The target is an HPr family phosphocarrier protein from Marinococcus: MREVIVNIDSKQTISELSNLLQPFKAEVYLRKASEGNVQEINLKSFLGLVSTRLENGERVYLLAEGEDKEKALDAVEEYLS

The starting design is a 72-residue minibinder: SLPTKNDVRQKIKRARNLFAEYQKKIRKKLKAEEIFEDLEENVEKAKTQEEIDKLAAFADKIIAELEEALNQ

The site comprises two helical stretches of the target, Thr13 to Gln22 and Phe46 to Ser51, and the loops leading into them. Binder residues Phe19, Ala32, Ile35, Phe36, Ile62 and Leu66 surround target Phe46, while binder Glu65 hydrogen-bonds to target Ser45 and the backbone of Phe46 and Leu47. All structures and binding effects here are computed, not measured. Each mutant is compared with the baseline, the best design so far.

The binder bearing Lys31Arg, Glu34Asp, Lys61Ile and Glu65Val is predicted to engage the target far less tightly than the baseline. No reliable pose emerges. On helix 3, Ile61 and Val65 cannot make the side-chain hydrogen bonds that Lys61 and Glu65 offer the backbone around target Ser45, a plausible cause.

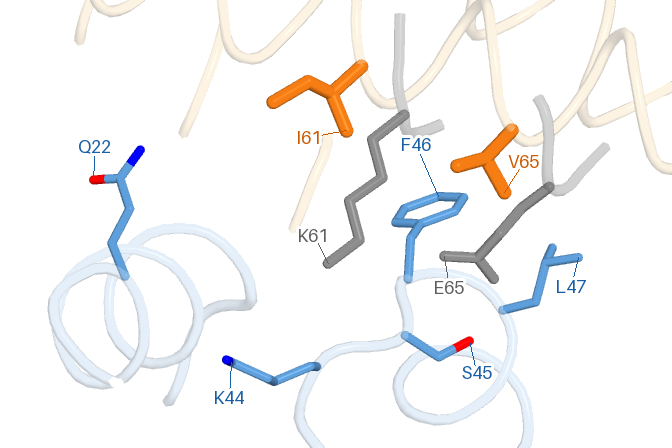
Glu65Val and Lys61Ile near target Lys44 to Leu47, with old side chains gray, new ones orange and target residues blue. Each close-up shows one of several predicted models, with close polar atoms joined by dashes; the discussion ignores those that don't recur across predictions.

With Phe36Trp and Glu65His, the predicted hold on the target loosens sharply. The binder's placement is again uncertain. Tryptophan adds bulk beside target Phe46, and histidine lacks the carboxylate that suits backbone NH groups at the start of a helix.

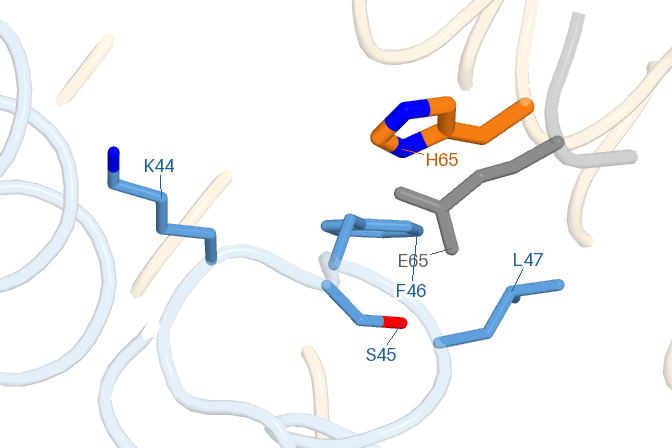
Glu65His beside target Lys44, Ser45, Phe46 and Leu47.

Introducing Tyr22Arg, Leu30Trp, Glu34Ala and Phe36His greatly decreases predicted affinity. There is no trustworthy complex to inspect. Tyr22, Leu30 and Phe36 originally cover target Leu47, Val50 and Phe46 respectively, so charge, bulk or polarity may be disturbing this hydrophobic patch.

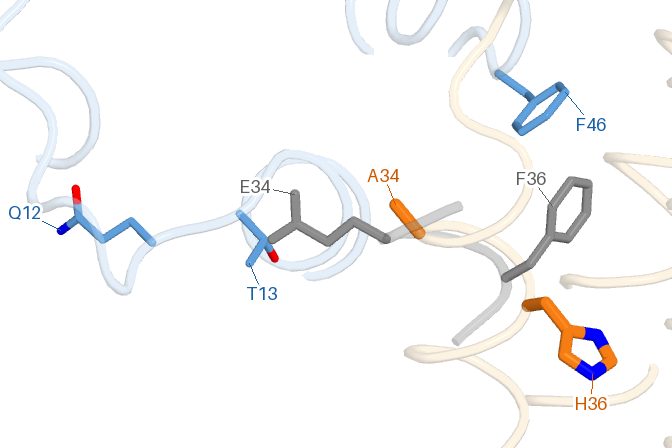
Glu34Ala and Phe36His, overlaid on the baseline pose, with target Gln12, Thr13 and Phe46.

The modelled interaction of the Ile62Val, Ala69Arg mutant loses strength against the baseline. On helix 3, Val62 still meets target Phe46, and Arg69 rests on Leu47, which alanine only grazed. The contacts give no clear explanation, though valine offers less packing surface.

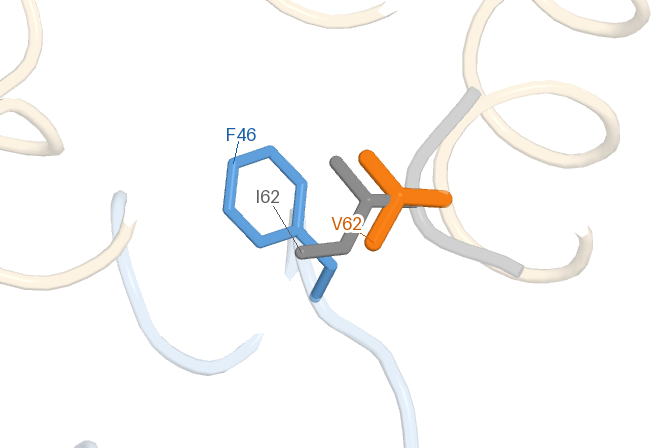
Ile62Val beside target Phe46.

Adding Phe19Asp, Leu30Gln, Lys31Tyr and Glu65Val should make binding much weaker. The model finds no dependable arrangement. Asp19 puts a charge on helix 1 where a ring lay against target Phe46, and Val65 again gives up the glutamate's hydrogen bonds.

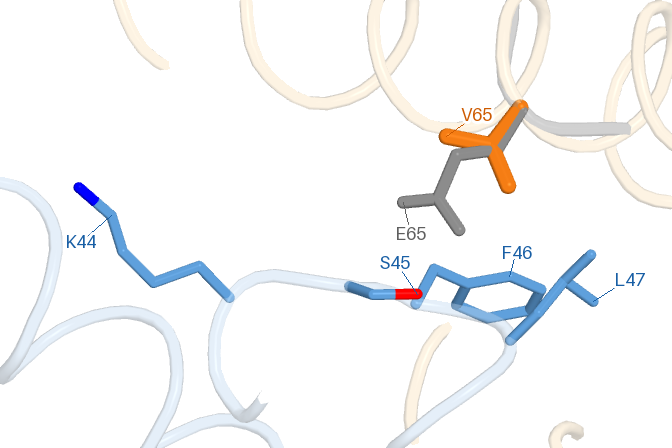
Glu65Val, superimposed on the baseline pose, near target Lys44 to Leu47.

On this prediction, Glu65Lys and Leu66Glu would make binding far weaker. The docking is left unresolved. Lysine cannot accept hydrogen bonds from the target's backbone, and Glu66 replaces a hydrophobic neighbour of target Phe46 with a charge that is costly to bury.

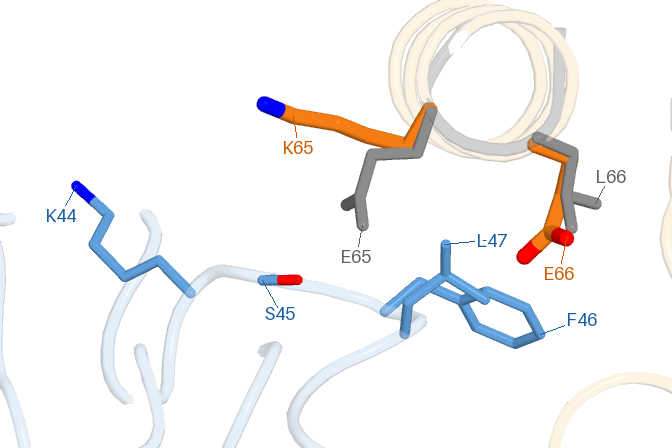
Glu65Lys and Leu66Glu, placed on the baseline pose, near target Lys44 to Leu47.

The binder bearing Asp38His and Glu65Asp is expected to engage the target less tightly than the baseline. His38, on helix 2, only brushes target Ser15 and Asn19, whereas aspartate sat against Ser15. Asp65 touches target Leu47 but loses the hydrogen bonds, suggesting that this position needs reach as well as charge.

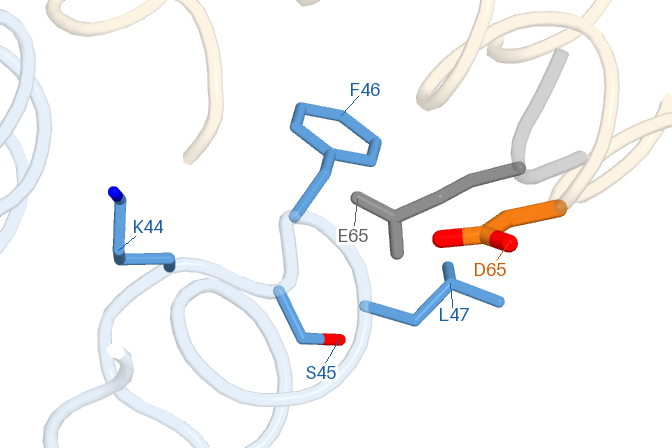
Glu65Asp beside target Lys44, Ser45, Phe46 and Leu47.

With Asn42Lys and Phe58Arg, the predicted hold tightens. Phe58, on helix 3, scarcely reached target Ser18 and Gln22; arginine hydrogen-bonds to both and to Asn19. A long hydrogen-bond donor seems to suit this polar face, although Lys42, which grazes target Asn19, may contribute. Both substitutions enter the baseline. In its model, binder Glu34 lies against target Thr13 to Ser15 and bonds to the Ile14 backbone.

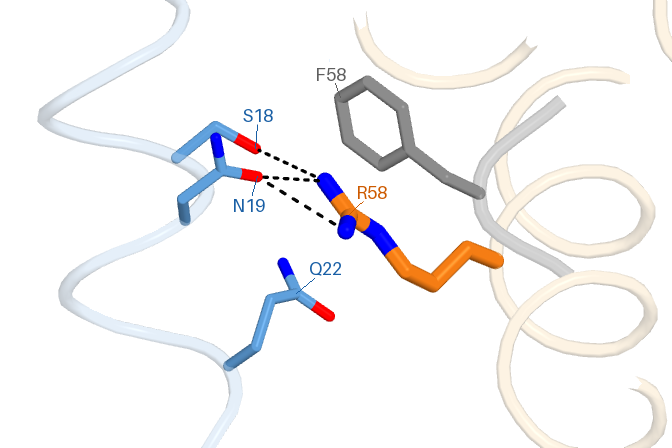
Phe58Arg with target Ser18, Asn19 and Gln22.

Introducing Ala32Leu and Glu34Lys decreases predicted affinity substantially. Leu32, in the binder's loop, adds contact with target Val50, but Lys34, on helix 2, retains only Thr13 and loses the backbone bond. Binder Asp38 and Arg58 also lose bonds to target Asn19 and Gln22 respectively, so the disturbance appears to spread.

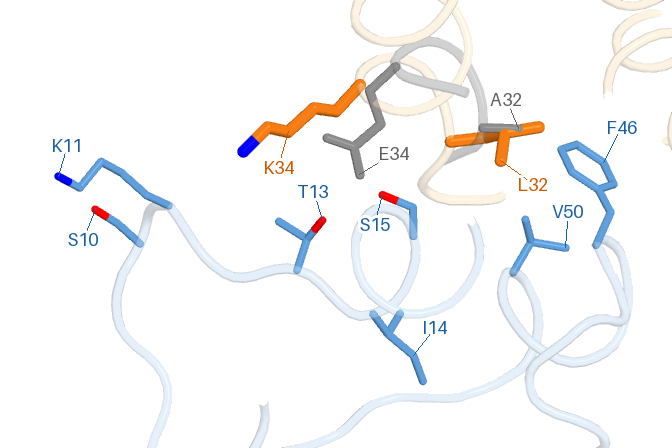
Glu34Lys and Ala32Leu with target Thr13 to Ser15, Phe46 and Val50.

The modelled interaction of the Glu34Asp, Phe36Leu mutant roughly keeps the strength of the baseline. Asp34 preserves the bond to the target's Ile14 backbone and adds bonds to Thr13 and Ser15, while Leu36 still lies against target Phe46. This conservative pair appears tolerated, but is not carried forward.

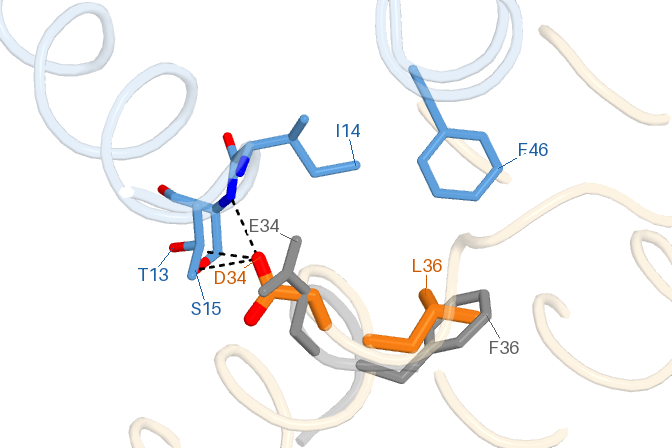
Glu34Asp and Phe36Leu with target Thr13, Ile14, Ser15 and Phe46.

Adding Leu30Tyr, Ala32Ser, Glu34Lys and Glu65Asp should make binding much weaker. Tyr30 extends the loop's contact from target Val50 to Ser51, but Ser32 hardly meets Phe46. Lys34 and Asp65 both forfeit their bonds to the target's backbone, probably outweighing the added packing.

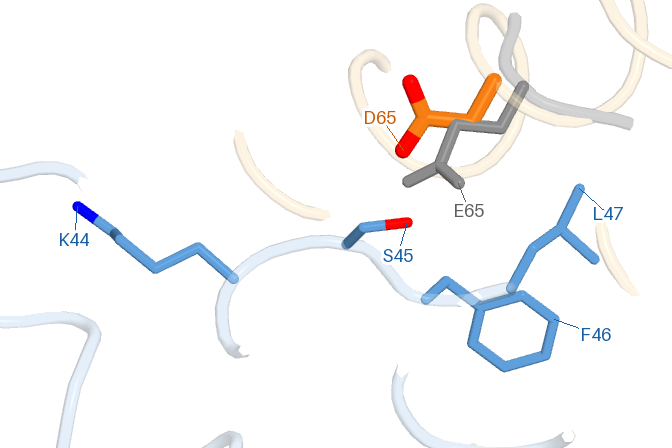
Glu65Asp near target Lys44 to Leu47.

On this prediction, Leu30Arg, Ala32Tyr, Ile35Arg and Leu66Phe would make binding far weaker. No convincing binding mode is found. Ile35 normally sits between target Ile14 and Phe46, an unpromising place for a charge, and the two new rings may crowd Phe46.

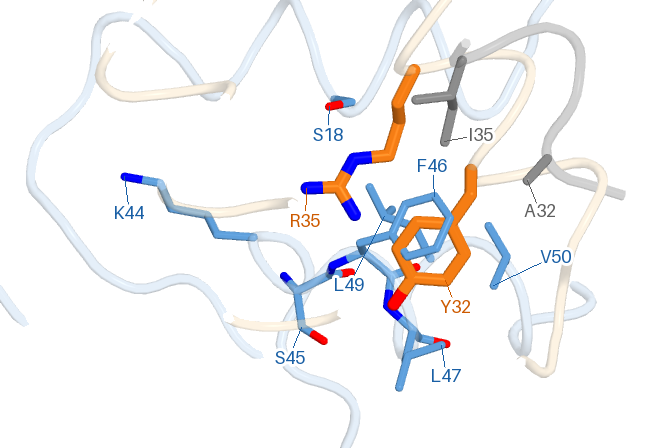
Ile35Arg and Ala32Tyr, overlaid on the baseline pose, near target Ser18, Phe46, Leu49 and Val50.

The binder bearing Leu30Met, Asp38Asn, Lys42Pro and Ile62Val is predicted to engage the target much less tightly than the baseline. Met30 and Val62 keep their hydrophobic partners, but Asn38 loses the bond to target Asn19. Proline may distort helix 2, which would fit binder Glu34 and Ile35 both withdrawing from target Ile14.

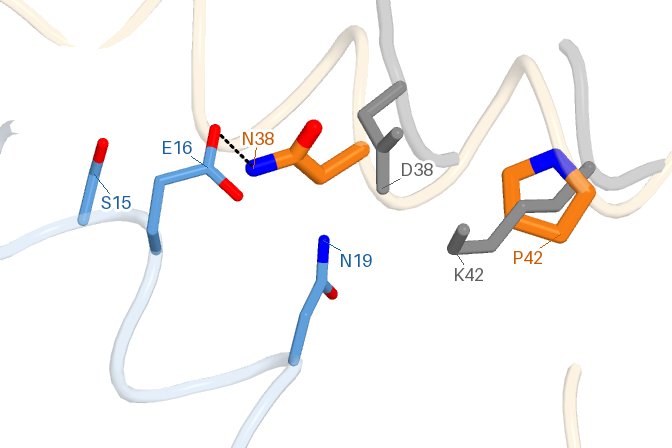
Asp38Asn and Lys42Pro with target Ser15, Glu16 and Asn19.

With Gln23Val, Lys31Asp, Glu37Arg and Ala59Val, the predicted hold tightens. Asp31, in the loop, merely skims target Val50, and the other three make no lasting target contact. Binder Glu34 gains a bond to the target's Thr13 backbone, while Arg58 and Lys61 lose theirs to target Gln22 and Lys44. The benefit may be indirect; the contacts do not settle it. All four substitutions join the baseline.

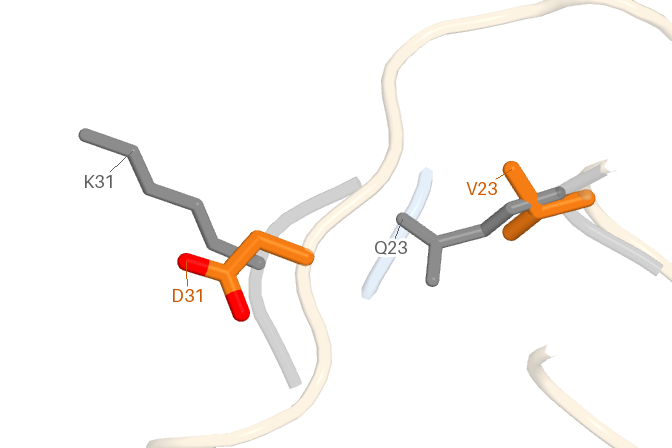
Lys31Asp and Gln23Val, with no target residue near enough to be drawn.

Introducing Glu34Lys and Ala69Ser markedly decreases predicted affinity. Ser69, like alanine, only grazes target Leu47. Lys34 forms a salt bridge with target Glu16 but abandons the bonds to the Ser15 side chain and the backbone of Thr13 to Ser15. One ion pair seems a poor exchange for that network.

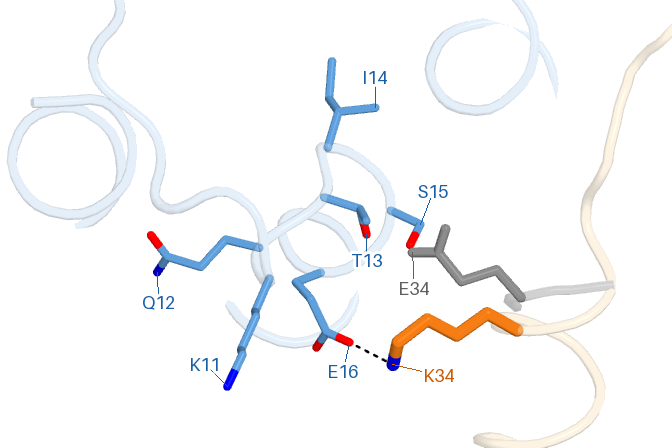
Glu34Lys beside target Lys11 to Glu16.

The modelled interaction of the Phe19Tyr, Glu34Gly, Phe36Trp, Glu65Asp mutant loses considerable strength against the baseline. Trp36 stays on target Phe46, while Tyr19 loses contact with Leu47. Gly34 has no side chain and Asp65 falls short, so both sets of backbone bonds vanish, the likeliest explanation.

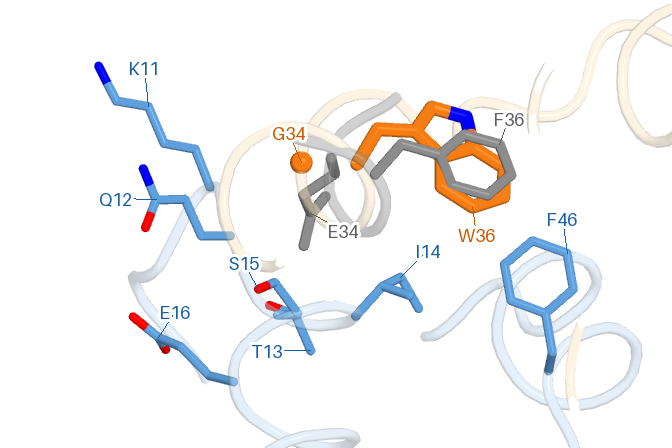
Glu34Gly and Phe36Trp with target Lys11 to Glu16 and Phe46.

Adding Glu34Arg and Phe36Leu should make binding weaker. Leu36 maintains contact with target Phe46, but Arg34 only leans on target Thr13, without glutamate's hydrogen bonds. Since Leu36 was tolerated alongside Asp34, arginine is the more likely cause.

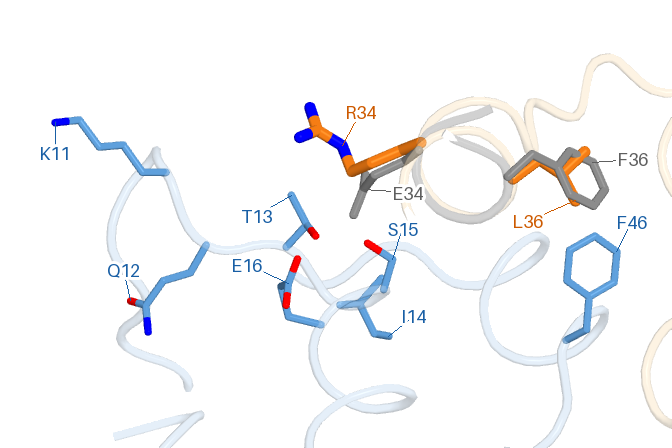
Glu34Arg and Phe36Leu with target Lys11 to Glu16 and Phe46.

The best design overall carries Gln23Val, Lys31Asp, Glu37Arg, Asn42Lys, Phe58Arg and Ala59Val. Its interface is modelled with confidence, and it is predicted to bind far better than the start: SLPTKNDVRQKIKRARNLFAEYVKKIRKKLDAEEIFRDLEEKVEKAKTQEEIDKLAARVDKIIAELEEALNQ

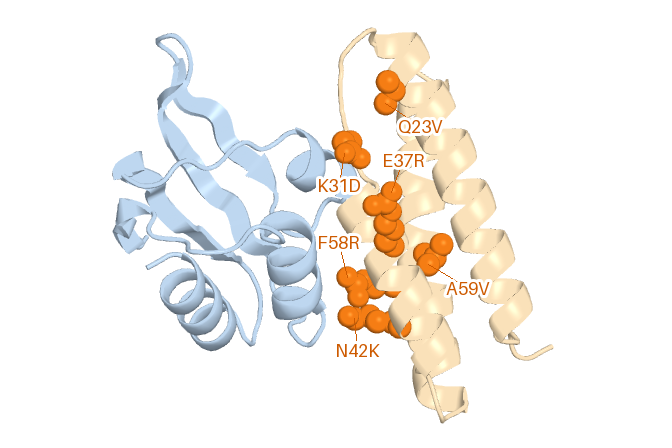
The final complex, with the target pale blue, the binder pale orange and side chains that differ from the start as orange spheres.

Every mutant combines substitutions, so preferences at single positions are inferences. The predictions favor a hydrophobic cradle for target Phe46, Leu47 and Val50, built from binder Phe19, Tyr22, Ala32, Ile35, Phe36, Ile62 and Leu66, with leucine apparently acceptable at 36.

Around it, they favor two carboxylates that meet the backbone where the target's helices begin. Binder position 65 needs the length of glutamate to bond with target Ser45 to Leu47, while position 34 seems to accept glutamate or aspartate against Thr13 to Ser15. Binder Arg58 suits the polar face at target Ser18 and Asn19, supported by Asp38. The changes to avoid, on these predictions, are positive charge or loss of the carboxylate at 34 or 65, shortening Glu65, charged residues within the cradle, and proline in helix 2.